Nanobody variants against an Alteromonadales orphan protein

Target, an orphan protein from Alteromonadales: MCVLSIIQSEVVDDTNIELLQDKLNHYLCYILDGQLEKEEPHKYALPKRIELIIGHTQTDTLTNFLEQLVPILSSENISFVLKTE

Starting nanobody (VHH), numbered sequentially rather than by an antibody scheme: DVQLVESGGGLVQPGGSLRLSCAASGRTSGVRVMGWFRQAPGKEREFIGAIYLKAGVTYYAVSEKGRFTISRDNSKNTLYLQMNSLRPEDTAVYYCAASRSLLSPDREENYDYWGQGTLVTVSS

Folding the sequences together gives this model.
């Protein structure tokens, strides 16, 4: 399993959701645009998963975003897991 | 290395309908989102909506009230914008855009390729 972990220390709300989206786009470009394949070909051959790690309560903003995100990632054969710590 | 060509613009009466097309060619394999924007005279470019090409999911601007529909022809690599119940306020240059990014399709800075635009004039 090739796992890319994103640690989100701040509560995600309407004021900062775009920052999380930008981080995710960066990781997705790494996975999908050939960089992961070039740098880590053995990991590129494995199933891919993104893990979002939060230490706070899941807001409605984050919930709505994740509901839209998961089907999009599935279409690219990328699984997604939300973890609380 | 991706070319986008819009067509279908023109003069239409209020209440009318118009269908815009966007033909994509070149190295399209990395394109993940295609979207429509418009720019009215004297205004900033505004997002209309987008489609996630692999998932087939459409996403529309919050301000969009259901008069416009985005679709695509899988066999022709063509994106469409169906515009109904047109109003003079819809007069603008309409742009097709393509992005290699999956997220935030409403942000024009995420789009890597742009067409030249097609003029739509809604006037009696």
């Amino acid at each position: 399993m090739c796992v890319l972990s994103i640690i989100q220390s701040e509560v995600v709300d309407d004021t900062n959701i775009e920052l999380l989206q930008d981080k995710l786009n960066h990781y997705l470009c790494y996975i999908l645009d050939g960089q992961l394949e070039k740098e880590e070909p053995h990991k590129y051959a494995l199933p891919k998963r993104i893990e979002l790690i939060i230490g706070h309560t899941q807001t409605d903003t984050l919930t709505n975003f994740l509901e839209q995100l998961v089907p999009i990632l599935s279409s690219e054969n990328i699984s997604f897991v939300l973890k609380t710590e | 290395d991706v070319q986008l060509v819009e067509s279908g613009g023109g003069l239409v009466q209020p209440g009318g309908s118009l269908r815009l097309s966007c033909a994509a060619s070149g190295r399209t394999s990395g394109v993940r989102v295609m979207g429509w924007f418009r720019q009215a005279p004297g205004k900033e470019r505004e997002f209309i909506g987008a489609i996630y090409l692999k998932a087939g999911v459409t996403y529309y601007a919050v301000s969009e009230k259901g008069r416009f529909t985005i679709s695509r022809d899988n066999s022709k690599n063509t994106l469409y914008l169906q515009m109904n119940s047109l109003r003079p306020e819809d007069t603008a240059v309409y742009y097709c855009a393509a992005s290699r990014s999956l997220l935030s399709p409403d942000r024009e800075e995420n789009y890597d390729y742009w067409g030249q635009g097609t003029l739509v004039t809604v006037s009696s």

All structures and outcomes below came from comparing computer predictions of the complex, and none was measured.

1. K54L replaced a lysine in the binder's CDR2 with leucine. The starting design, which served as the first template, had no reliable placement on the target, so the lysine's contacts were unknown. The mutation was predicted to be deleterious and was dropped. The mutant could not be placed either, leaving no contacts to explain the result.

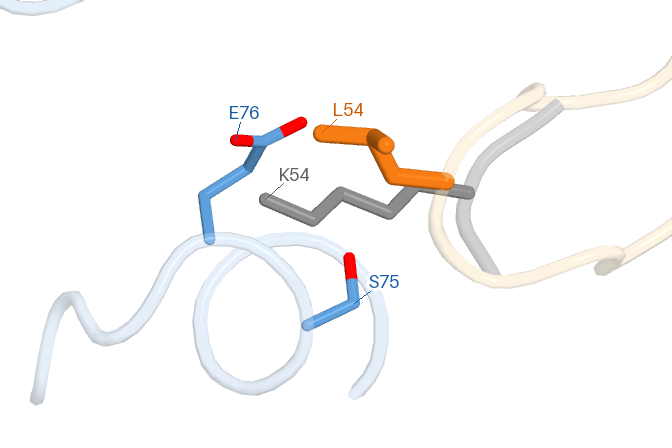
K54L with target S75 and E76, showing the old side chain in gray, the new one in orange and target residues in blue. Dashes in these pictures mark polar contacts in a single prediction; the text counts only contacts that most of the models share.

2. R32L exchanged a CDR1 arginine, whose partners were likewise unknown, for leucine. This mutant was expected to be a weaker binder, and R32 stayed. Its position on the target was also uncertain, so a role for the lost charge was only a guess.

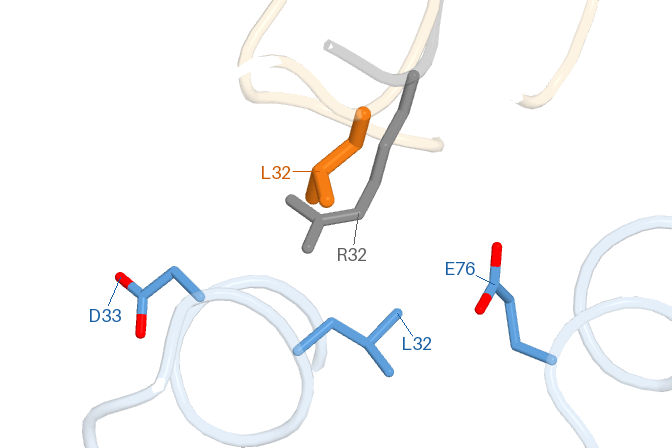
Binder mutation R32L with target L32, D33 and E76.

3. N110I put isoleucine in place of a CDR3 asparagine with no assignable contacts. It was predicted to be beneficial, and the mutant became the template. The nanobody now took a well-defined position, although I110 only grazed target N25. So slight a contact hardly explained the gain, which may have come from an effect on the loop's shape.

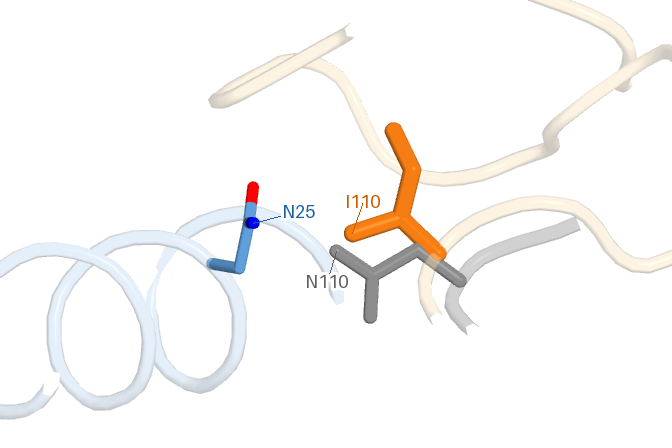
N110I with target N25.

4. S104Q lengthened a CDR3 serine that had hydrogen-bonded to target Q21 and rested against it. The prediction was for a weaker binder, and the template was kept. The complex lost its defined arrangement, possibly because glutamine was too large for the space beside the target helix.

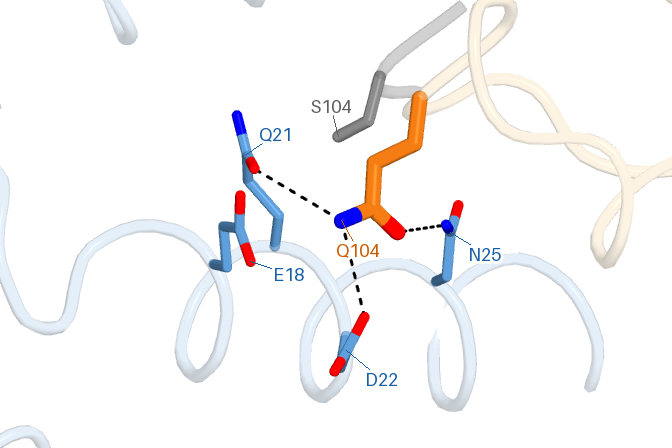
S104Q with target E18, Q21, D22 and N25.

5. V31T swapped a CDR1 valine, which had no consistent target contact, for the similarly shaped but polar threonine. The mutation was predicted to be neutral and was not carried forward. T31 found no steady partner either, suggesting that this position lay outside the interface.

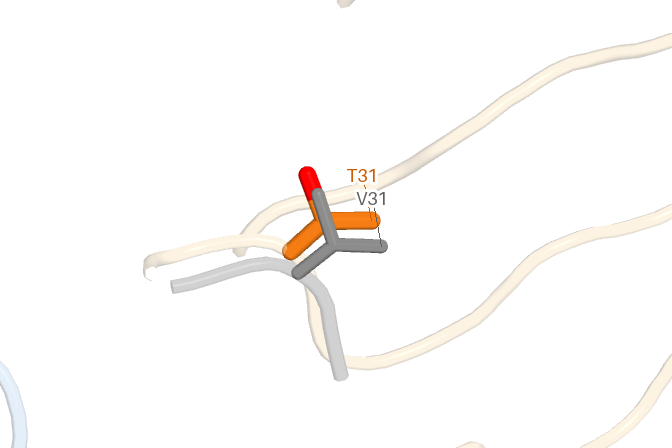
V31T, with no target residue near enough to be drawn.

6. L102T altered a CDR3 leucine that had packed against target L28 and I72. It was predicted to be strongly deleterious, so the leucine stayed. The mutant no longer settled reliably on the target. A short, polar threonine was probably a poor match for the hydrophobic patch that leucine had covered.

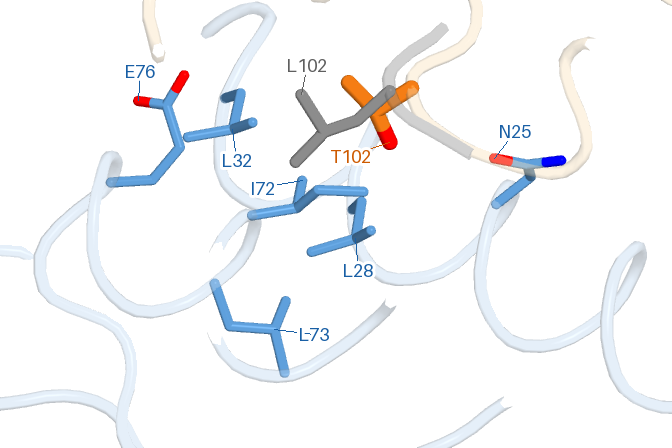
L102T with target residues including N25, L28, L32 and I72.

7. K54H changed the CDR2 lysine, which in this template lay against target S75 and formed a salt bridge with target E76. The mutant was expected to be a weaker binder and was set aside. H54 hydrogen-bonded to E76 and packed against it, without the salt bridge or the S75 contact. Its rigid ring may have fitted this part of the helix less well.

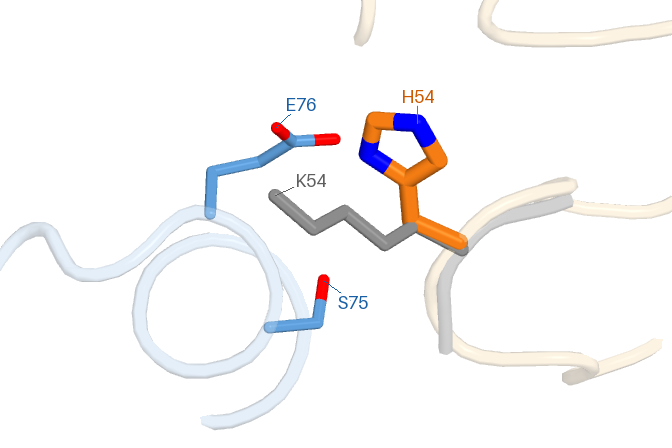
K54H with target S75 and E76.

8. S101L and S104G changed two CDR3 serines together. S101 had only brushed target N25 and C29, while S104 had packed against and hydrogen-bonded to target Q21. The pair was predicted to be strongly beneficial, and both entered the template. L101 packed against N25, G104 scarcely reached Q21, and binder R100 lost its salt bridge with target D33. Added packing from leucine, extra room or flexibility from glycine, or both may have outweighed the lost polar contacts, but their contributions could not be separated.

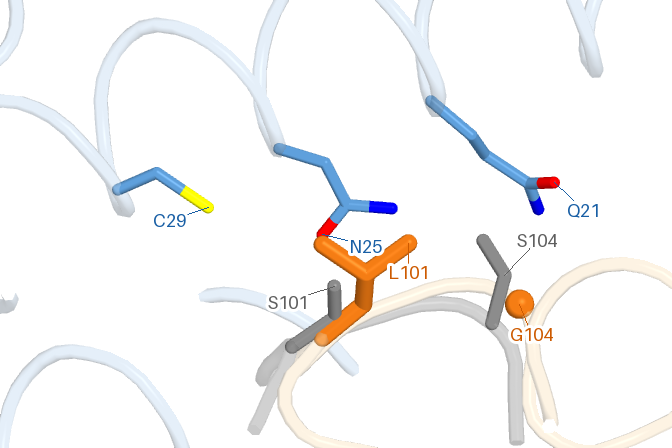
S101L and S104G with target Q21, N25 and C29.

9. L101R and L102P replaced neighboring CDR3 leucines. L101 had rested on target N25, while L102 had made a backbone hydrogen bond to N25 and packed against target L28 and I72. Together they were predicted to be neutral, and the template stood. R101 still lay on N25, but P102, which has no backbone NH to donate, kept only the L28 contact. Elsewhere, binder Y52 gained a hydrogen bond to target E76, and binder Y59 and L103 met target Q68 and F65, respectively. These additions may have offset the losses.

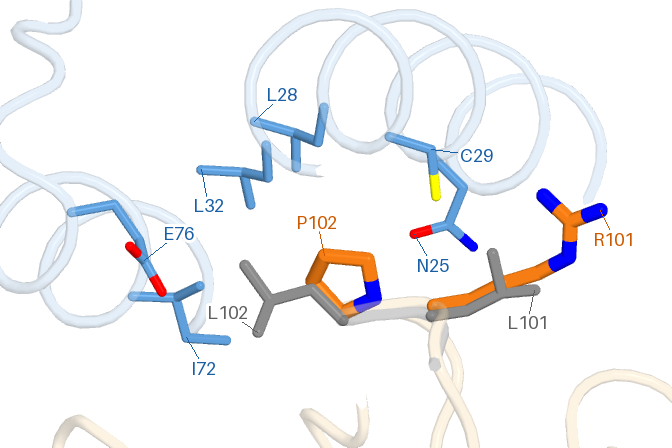
L101R and L102P with target residues including N25, L28 and I72.

10. R107H replaced a CDR3 arginine that had formed salt bridges with target E18 and D22, packed against E18 and hydrogen-bonded to target Q21. A much weaker binder was expected, and R107 was retained. H107 held only E18, through packing and a hydrogen bond, while binder L103 gained contact with Q21. Shorter and mostly uncharged, histidine probably could not engage both acidic residues as arginine had.

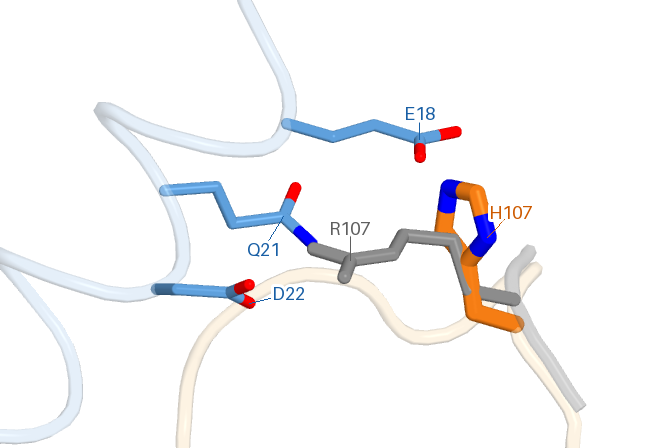
R107H with target E18, Q21 and D22.

11. G104T added a branched side chain where the CDR3 glycine had just skimmed target Q21. The mutation was predicted to be strongly deleterious and was discarded. T104 packed against Q21, but binder L102 lost its backbone hydrogen bond to target N25, and binder R107 lost its packing with target E18 and its hydrogen bond to Q21. The added bulk likely shifted the loop, gaining a local contact at its neighbors' expense.

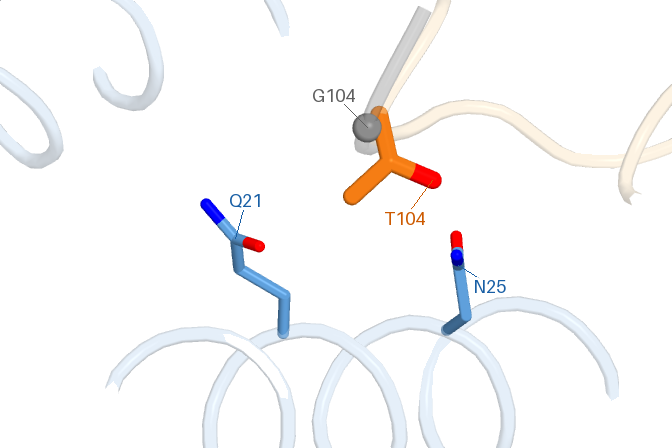
G104T with target Q21 and N25.

12. Y52W enlarged a CDR2 aromatic residue that had leaned on target I72. This mutant was expected to be a stronger binder and became the template. W52 kept the I72 contact and also reached target Q68, one helical turn away. The broader indole ring presumably covered more of the helix face.

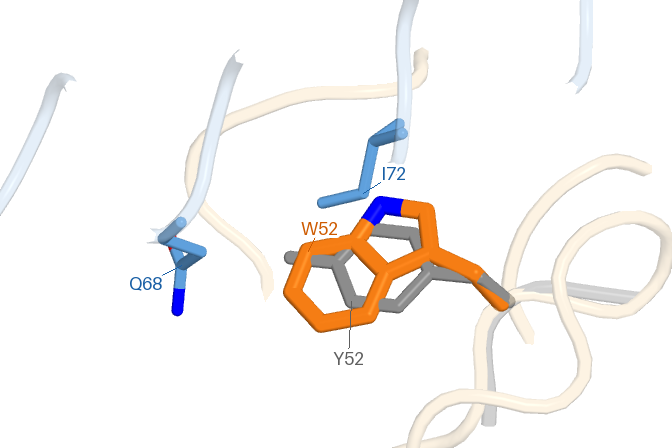
Y52W with target Q68 and I72.

13. G104H and R107G were made together in CDR3. G104 had lightly touched target Q21, whereas R107 had salt bridges with target E18 and D22, packing with E18, and hydrogen bonds to Q21 and the E18 backbone. The combination was predicted to be deleterious, and neither mutation was kept. H104 packed against E18 and Q21, with a backbone hydrogen bond to Q21 and a hydrogen bond to D22, while G107 had no lasting contact. Binder L101 left target N25, and binder E109 came near the similarly negative D22. Histidine seemed to take over arginine's partners without making up for its charge, though the two effects were not separable.

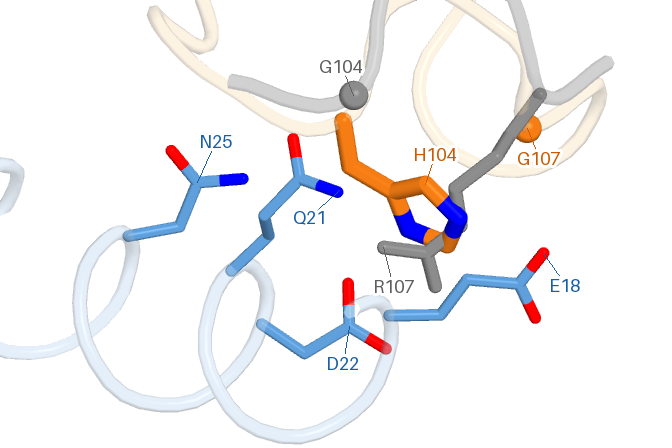
G104H and R107G with target E18, Q21, D22 and N25.

14. K54V shortened the CDR2 lysine, which had packed against target S75 and E76 and formed a salt bridge with the latter. The predicted effect was neutral, and K54 remained. V54 preserved both packing contacts without any charge. This suggested that fit mattered more here than the salt bridge, although leucine and histidine had been tested on earlier templates.

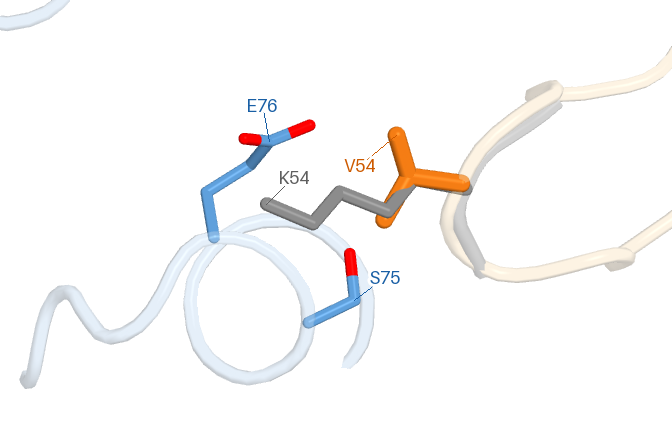
K54V with target S75 and E76.

15. K54R substituted arginine for the same lysine, which had touched target S75 and paired with target E76. It too was predicted to be neutral, leaving the template unchanged. R54 reproduced the packing and the salt bridge, so its larger charged group apparently had nothing to add.

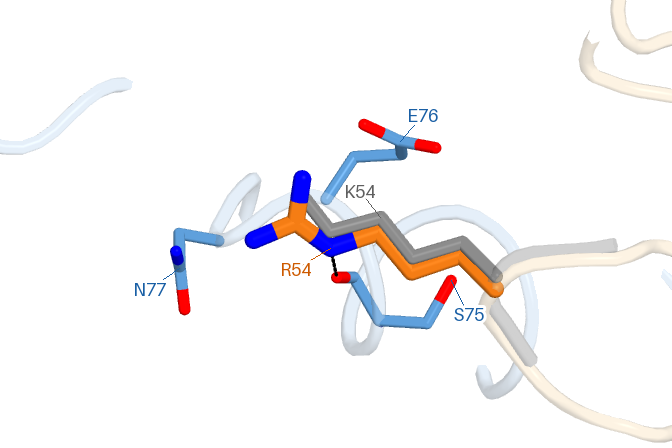
K54R with target S75, E76 and N77.

16. R100S and L102P were combined in CDR3. R100 had no persistent contact in this template, while L102 had a backbone hydrogen bond to target N25 and lay against target L28. The mutant was expected to be a much weaker binder and was dropped. S100 found no steady partner, P102 kept L28 but lost the hydrogen bond, and binder W52 traded target Q68 for E76. The compensating contacts seen with proline in mutant 9 did not appear, which may explain the difference. However, the accompanying mutation and the template both differed, so proline alone could not be blamed.

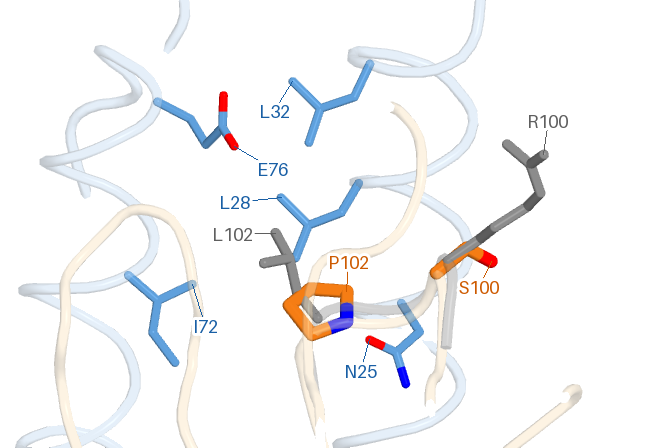
R100S and L102P with target residues including N25, L28 and I72.

The best design was mutant 12, carrying Y52W, S101L, S104G and N110I. It had a confidently modelled interface and was expected to be a much stronger binder than the start.

Final sequence: DVQLVESGGGLVQPGGSLRLSCAASGRTSGVRVMGWFRQAPGKEREFIGAIWLKAGVTYYAVSEKGRFTISRDNSKNTLYLQMNSLRPEDTAVYYCAASRLLLGPDREEIYDYWGQGTLVTVSS

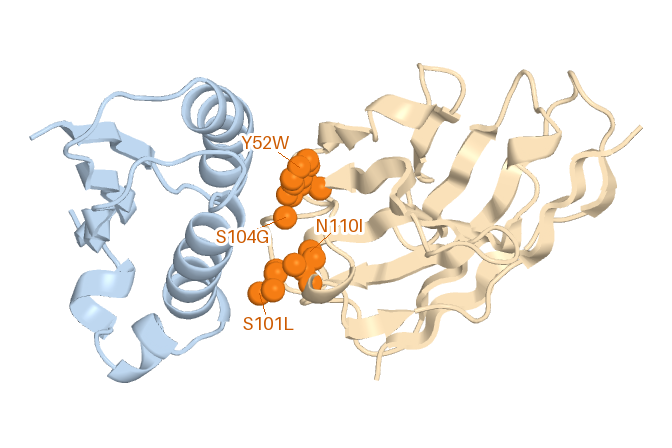
The final complex, with the target in pale blue, the binder in pale orange and the side chains that differ from the start as orange spheres.

The predictions favored a binder whose CDR3 met both the acidic and the hydrophobic surfaces of the target's helices. They preferred arginine at binder position 107, spanning target E18 and D22. Leucines at 101 to 103 covered target L24, N25, L28 and L69, with backbone hydrogen bonds from 102 and 103 to N25, and glycine at 104 appeared to let the loop sit close. Isoleucine was favored over asparagine at 110 despite little direct contact.

In CDR2, the predictions favored tryptophan at 52 against target Q68 and I72, and accepted lysine, arginine or valine at 54 against target S75 and E76. In CDR1, binder R32 packed against target L32 and formed a salt bridge with target D33. The changes to avoid, by these predictions, were threonine at 102, larger side chains at 104, loss of arginine at 32 or 107, and leucine or histidine at 54. Proline at 102 was a risk, tolerated only where other contacts formed alongside it.